# A minibinder against a Fusobacteriota phosphotyrosine protein phosphatase I domain-containing protein

The starting design is a helical minibinder of 85 residues that rests its second and third helices against a surface made mostly of loops. Its target is a phosphotyrosine protein phosphatase I domain-containing protein from Fusobacteriota.

Target sequence, possibly a single domain: MKIAFVCSGNSFKSLIGERFGNEFNDGTFEIYSAGTNPAEKVNEAGEKIMKSKGYSMEGYHPSSMDKLPEKVDVLVKMGCDIDCPIHLADKVVNFGLENVKDKKKCVEMIELKVKKLLEDLSQ

Starting design: SEPERRKQEALREAEALEARARAILAALGGSATERVREYFELSLRLVRSVRELVEDGRTLKKVENKHRLVALQFRLFLRRVRESQ

Predicted complex (target, then binder):
């Protein structure tokens, strides 16, 4: 099952979504992330928060949506205000994180939401 | 200037993809499914976004990134049309 996390820059929300997706993966998922307007590198504040929680962001980089597989099973929008080709997937999920201003809180919410998503999709 | 020339080229390419999508939809006529029309409408919205970015004087990077999304959506539209036949 292919899951793609998407936000604008793919440097914070969706990249961290991919990182937690890989952490909680039971081996049945292929986890991707992309941005509609990719940044140049991982968000430094996000990387520091993830390191403080024991998670490395090494090897994670912003990428454009056109690098995603031709079709995915689930597209996860990190916020509802991003304009993107949603037809890449049959199922679209919105995490609704566009108004979470505290980065540490945002990371904690992503962790919980990704964990629940993968648990739900496993059964 | 070179950035402005490239923005105009990206817009022309996006508009060309829109024109191709319109021609395909017209050729399908009443055979176009609701699903095919949904893909078409998203293509139009993305092309409008390219046009707005150019008209608003946004950066070449933003214009080119939006143009890539137009191209992706057009490929998804073609796939959906193929699947409907």
């Amino acid at each position: 099952m292919k899951i793609a996390f998407v936000c604008s820059g793919n440097s914070f929300k969706s990249l961290i979504g991919e990182r937690f997706g890989n952490e909680f993966n039971d081996g049945t998922f292929e986890i991707y992330s992309a941005g509609t307007n990719p940044a140049e590198k991982v968000n430094e504040a996000g990387e520091k928060i993830m390191k403080s929680k024991g998670y490395s962001m090494e090897g994670y980089h912003p990428s454009s949506m056109d690098k995603l597989p031709e079709k995915v099973d689930v597209l996860v929008k990190m916020g509802c205000d991003i304009d993107c080709p949603i037809h890449l997937a049959d199922k679209v999920v919105n995490f609704g994180l566009e108004n979470v201003k505290d980065k540490k809180k945002c990371v904690e919410m992503i962790e919980l939401k990704v964990k629940k998503l993968l648990e739900d999709l496993s059964q | 200037s070179e950035p402005e020339r490239r923005k105009q080229e990206a817009l022309r390419e996006a508009e060309a993809l829109e024109a191709r999508a319109r021609a395909i939809l017209a050729a399908l006529g009443g055979s176009a499914t609701e699903r095919v029309r949904e893909y078409f409408e998203l293509s139009l919205r993305l092309v409008r976004s390219v046009r707005e970015l150019v008209e608003d004087g946004r950066t070449l990077k933003k214009v080119e990134n939006k143009h890539r999304l137009v191209a992706l959506q057009f490929r998804l539209f073609l796939r959906r049309v193929r699947e409907s036949q």

Binder helix 2 lies along the target loop carrying Asp83, Pro85 and His87. Helix 3 meets the same loop and also reaches target Thr36 to Pro38, Met65 and Glu70.

All structures here, and every gain, loss or tie, are computed rather than measured. Each step makes one or two substitutions in the parent, meaning the best design so far.

## Around target Asp83 and Asn37

Step 1 changes binder glutamate 38 to asparagine and leucine 46 to phenylalanine. Glu38 grazes target His87, while Leu46 rests against target Asp83. The variant is predicted to bind far less tightly than the parent. It has no reliable placement on the target, so new contacts are unknown. The ring may crowd the loop, but the two effects cannot be separated.

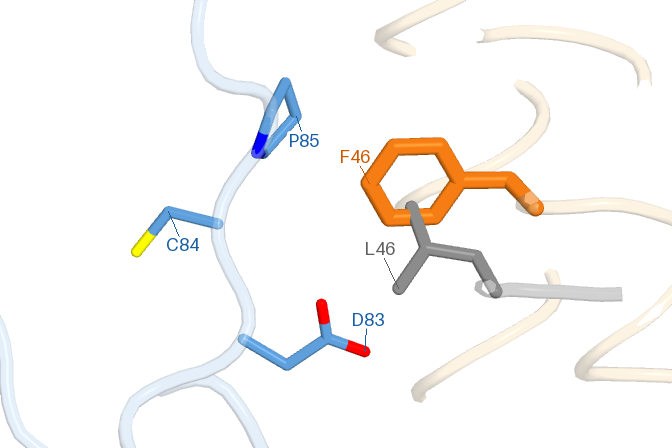
Binder leucine 46 (gray) to phenylalanine (orange), with target Asp83, Cys84 and Pro85 in blue. Each close-up shows one of several predicted models, with close polar atoms joined by dashes; the text follows the consensus of the predictions, so the two can differ.

Step 2 changes binder asparagine 65 to glutamine and arginine 68 to histidine. Asn65 lies against target Asn37 and hydrogen-bonds to it, while Arg68 skims target Ser64 and Asp66. Predicted recognition of the target is far poorer. No dependable binding arrangement emerges. The longer amide may misalign the hydrogen bond, though histidine could also be responsible.

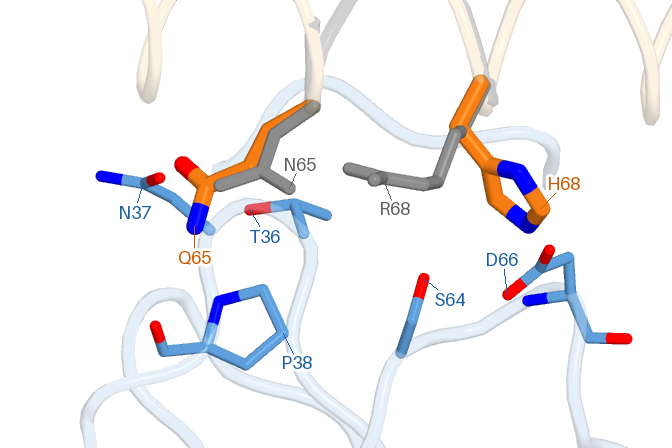
Asparagine 65 to glutamine and arginine 68 to histidine, overlaid on the parent's pose near target Asn37, Ser64 and Asp66.

Step 3 changes binder arginine 45 to methionine and lysine 66 to isoleucine. Arg45 brushes target Asp83, and Lys66 forms a salt bridge with it. The variant is expected to perform far worse than the parent. Its position on the target is uncertain, plausibly because two positive charges beside the aspartate disappear together.

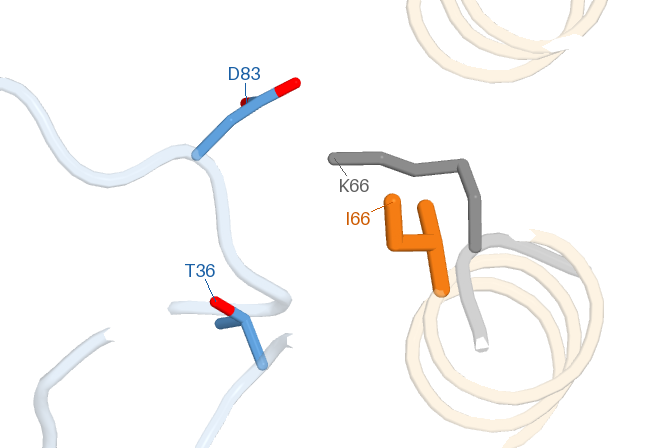
Lysine 66 to isoleucine, overlaid on the parent's pose near target Thr36 and Asp83.

## Along the target loop from Asp83 to His87

Step 4 changes binder glutamine 73 to asparagine. Gln73 hydrogen-bonds to target His87. Computed binding is far weaker than the parent's. The variant cannot be placed with confidence. Asparagine keeps the amide but is one carbon shorter, which suggests that reach matters here.

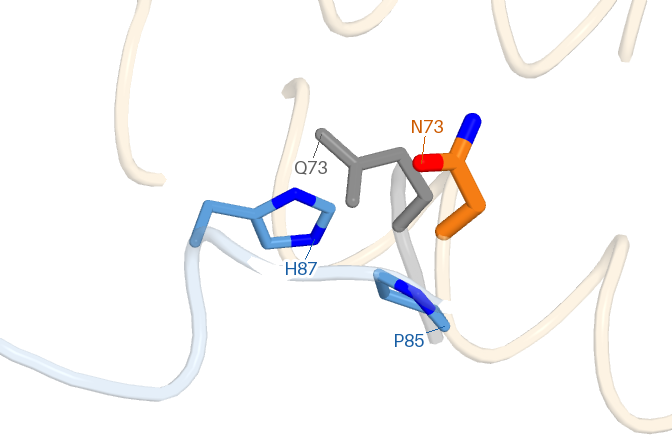
Glutamine 73 to asparagine, with target Pro85 and His87.

Step 5 changes binder leucine 46 to methionine, replacing a side chain that sits against target Asp83. Modelled recognition is far poorer. There is no trustworthy complex to inspect. Since both residues are hydrophobic, the site may need leucine's compact, branched shape, which would also fit step 1.

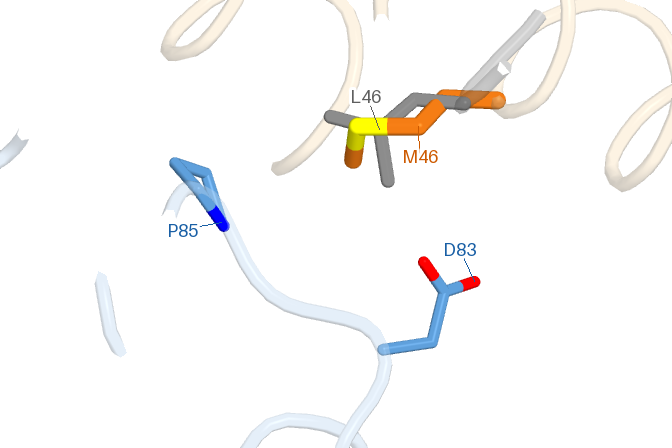
Leucine 46 to methionine, with target Asp83 and Pro85.

Step 6 changes binder tyrosine 39 to phenylalanine. Tyr39 leans on target His87. The variant is predicted to perform on par with the parent, which remains the starting design. Phe39 keeps the same contact, so the hydroxyl appears to contribute little.

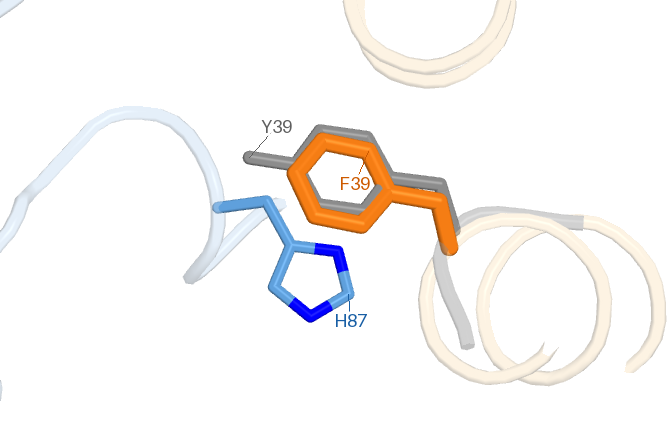
Tyrosine 39 to phenylalanine, with target His87.

## The margins near target Asn37 and Asp83

Step 7 changes binder lysine 62 to arginine and arginine 80 to glutamate. Lys62 only just reaches target Asn37, and Arg80 has no consistent partner. The variant is predicted to bind more tightly and becomes the parent. Arg62 now lies against Asn37, and binder Arg79 gains a hydrogen bond to the backbone of target His87. Glu80 makes no lasting contact. Arginine's broad tip may pack better, or Glu80 may help orient Arg79, but neither substitution is tested alone.

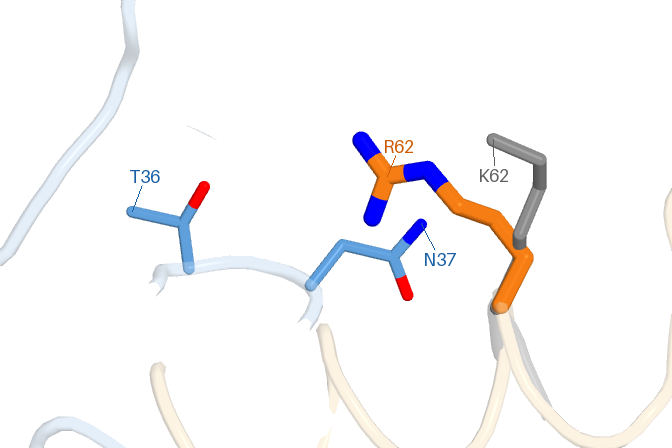
Lysine 62 to arginine, with target Thr36 and Asn37.

Step 8 changes binder valine 47 to isoleucine and serine 49 to arginine. In this parent, Val47 has no regular target contact and Ser49 grazes target Asp83. Predicted recognition is poorer. Neither new side chain engages the target, although binder Leu46 settles against Asp83. Arginine may be too long to pair with the aspartate from here, or isoleucine may disturb the binder's own packing.

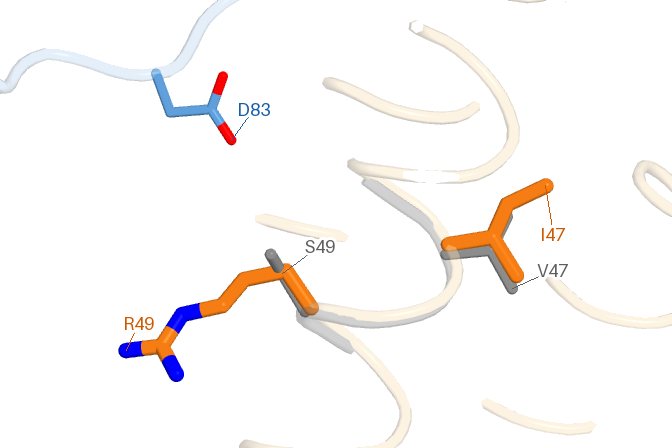
Valine 47 to isoleucine and serine 49 to arginine, with target Asp83.

## Beside target His87 and Glu70

Step 9 changes binder tyrosine 39 to alanine, removing the ring that rests on target His87. The variant is predicted to perform far better and becomes the parent. Ala39 only brushes target Ile86 and His87, but binder Arg35 now lies against His87 and hydrogen-bonds to it through both backbone and side chain. His87 loses its contact with binder Leu42 and its hydrogen bond to Gln73. A ring at position 39, whether tyrosine or phenylalanine, probably obstructs this arrangement.

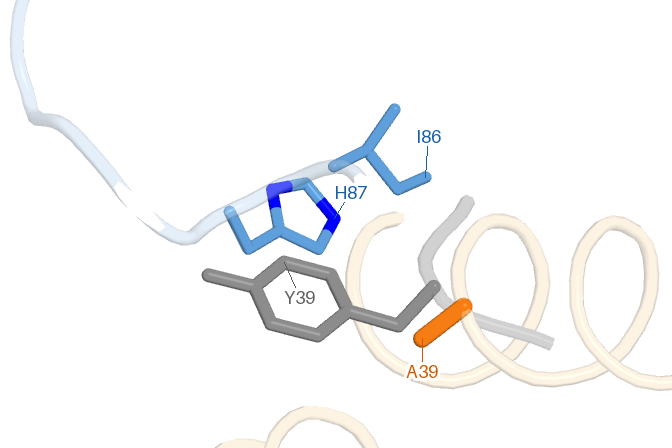
Tyrosine 39 to alanine, with target Ile86 and His87.

Step 10 changes binder arginine 75 to tyrosine. Arg75 has no persistent target contact. The variant is expected to bind about as tightly as the parent and is not kept. Tyr75 touches and hydrogen-bonds to target Glu70, while binder Asn65 and Arg79 lose their packing against target Pro38 and Lys71, respectively. The gains and losses may cancel.

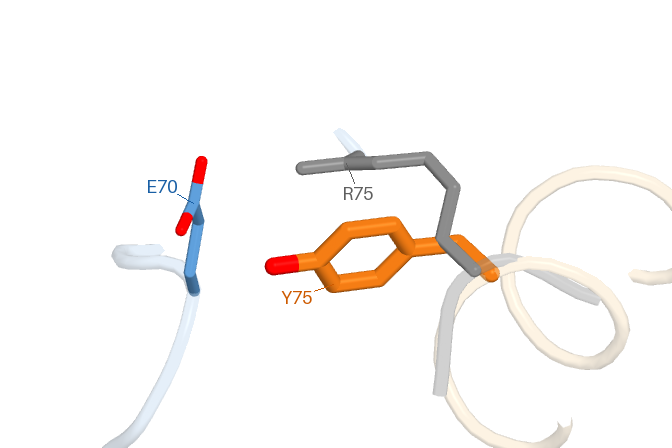
Arginine 75 to tyrosine, with target Glu70.

## Around target Met65 and Pro85

Step 11 changes binder arginine 45 to aspartate and leucine 69 to phenylalanine. Arg45 skims target Asp83, while Leu69 nestles among target Thr36, Met65 and Pro85. Computed recognition is far poorer. No convincing placement is found. Repulsion between the two aspartates and crowding by the ring are both plausible causes.

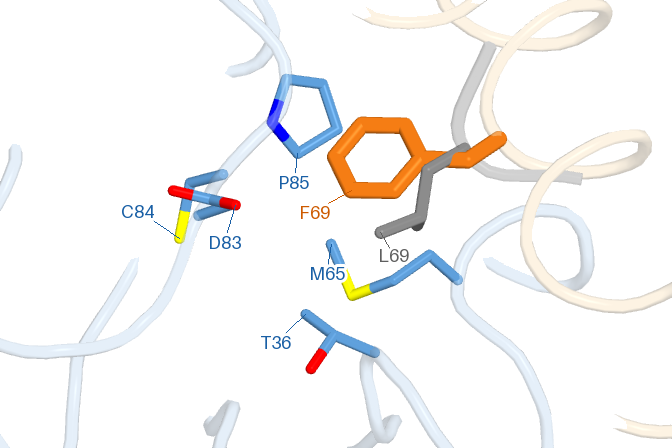
Leucine 69 to phenylalanine, with target Thr36, Met65, Asp83 and Pro85.

Step 12 changes binder leucine 42 to phenylalanine. Leu42 covers target Pro85 and Ile86. Modelled performance is level with the parent, which stays in place. Phe42 spans target Asp83 through Ile86, and binder Arg45 touches target Ile82 and hydrogen-bonds to its backbone. Binder Ser49 loses its hydrogen bond to Asp83, perhaps offsetting the added contact.

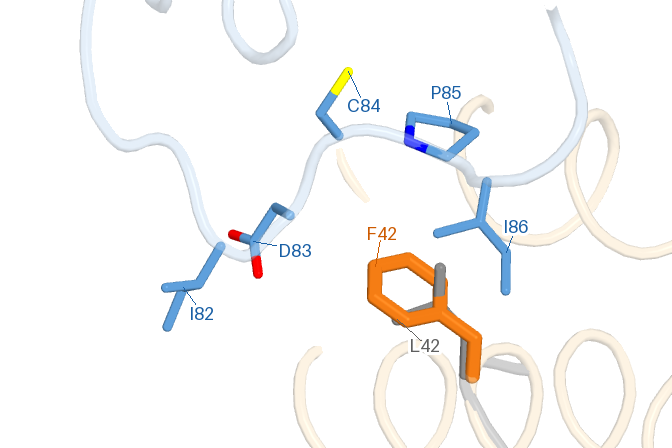
Leucine 42 to phenylalanine, with target Ile82 through Ile86.

Step 13 changes binder alanine 39 to tyrosine and leucine 69 to isoleucine. Ala39 lightly touches target Ile86 and His87, and Leu69 meets target Thr36, Met65 and Pro85. The variant is predicted to bind far less tightly than the parent. Ile69 keeps leucine's partners, but binder Tyr39 and Leu42 return to His87 and Arg35 loses its hold there. This reversal of step 9 points to tyrosine, although a cost from isoleucine cannot be excluded.

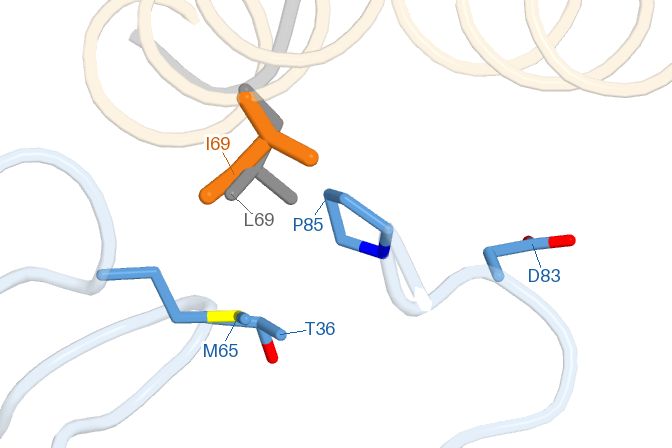
Leucine 69 to isoleucine, with target Thr36, Met65, Asp83 and Pro85.

## Across the target's Glu70 and His87 loops

Step 14 changes binder arginine 35 to tyrosine and arginine 79 to glutamate. Arg35 holds target His87. Arg79 hydrogen-bonds to the backbones of target Glu70 and His87 and lies against Lys71 despite their like charges. Predicted recognition is far poorer. Tyr35 retains the packing and backbone hydrogen bond but lacks the side-chain bond. Glu79 finds no stable partner, and binder Glu80 loses the contact with His87 that it has in this parent. Glutamate cannot donate hydrogen bonds to backbone carbonyls, a possible cause, but either substitution could account for the drop.

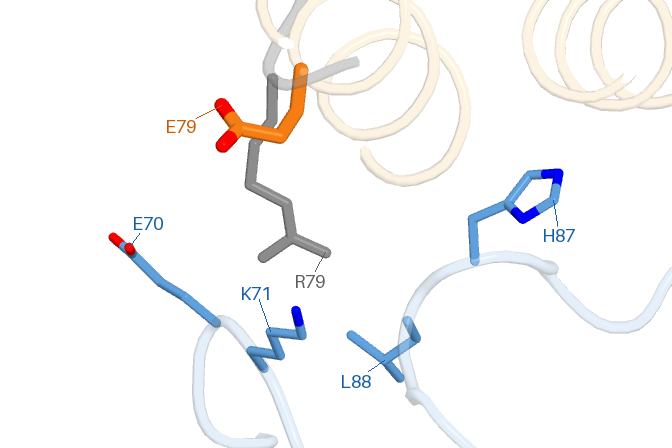
Arginine 79 to glutamate, with target Glu70, Lys71, His87 and Leu88.

Step 15 changes binder leucine 42 to alanine, trimming the side chain over target Pro85 and Ile86. The variant is expected to perform on par with the parent and is not carried forward. Ala42 retains only Ile86. Binder Glu38 gains contact with target His87, while binder Leu46 and Arg62 lose their packing against Asp83 and Asn37, respectively. The contacts do not readily explain the tie, but with step 12 it suggests that position 42 tolerates a range of sizes.

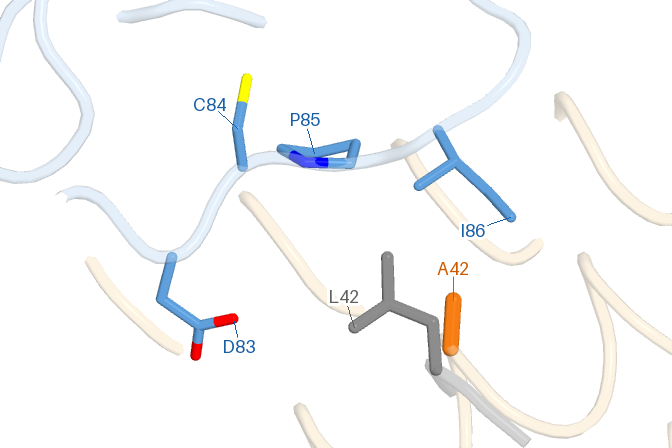
Leucine 42 to alanine, with target Asp83 through Ile86.

Step 16 changes binder leucine 72 to tryptophan. Leu72 sits against target Met65 and Pro85. Predicted binding is far weaker than the parent's. Trp72 keeps both partners and adds target Asp66, Glu70 and Leu88, and binder Ala39 moves against His87. However, binder Arg35 loses its hydrogen bonds to His87, and Leu42 leaves target Ile86. The bulky ring probably shifts the binder out of register with the loop.

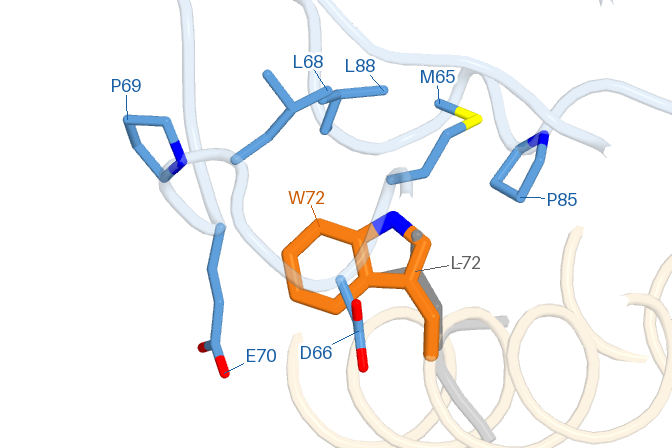
Leucine 72 to tryptophan, with target Met65, Asp66, Glu70, Pro85 and Leu88.

## The whole interface

The best design is the step 9 variant, predicted to bind far better than the start. It carries tyrosine 39 to alanine, lysine 62 to arginine and arginine 80 to glutamate.

Its sequence: SEPERRKQEALREAEALEARARAILAALGGSATERVREAFELSLRLVRSVRELVEDGRTLKRVENKHRLVALQFRLFLREVRESQ

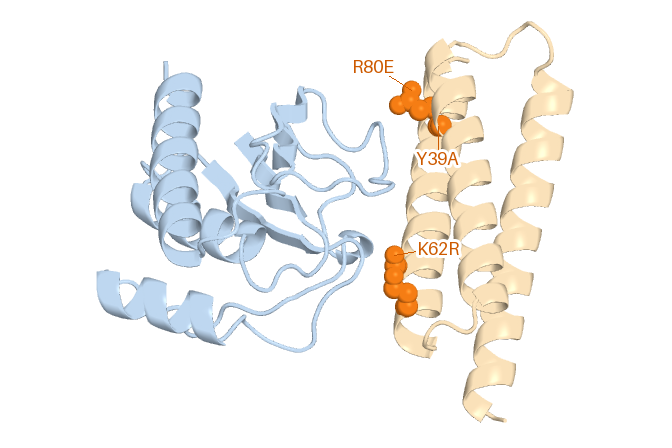
The final complex, with the target pale blue, the binder pale orange and side chains that differ from the start as orange spheres.

The predictions favor a small residue at binder position 39, which appears to let Arg35 engage target His87. They favor keeping leucine at binder position 46 against target Asp83, and at 72 against Met65 and Pro85. Leucine also looks preferable at 69, though that position is only changed in pairs. Position 73 prefers glutamine to the shorter asparagine, and in the best design it reaches target Pro85 and the backbone of Ile86.

Evidence from paired substitutions also supports keeping binder Arg35 and Arg79 as hydrogen-bond donors, Asn65 beside target Asn37, Ser49 and Lys66 near target Asp83, and Arg62 together with Glu80. Binder positions 42 and 75 tolerate the replacements tried.

The changes to avoid, by these predictions, are a ring at 39, bulkier or more flexible replacements for the central leucines, and probably the loss of positive charge near target Asp83. Extra contact is no guarantee of a gain, especially when it costs hydrogen bonds to target His87.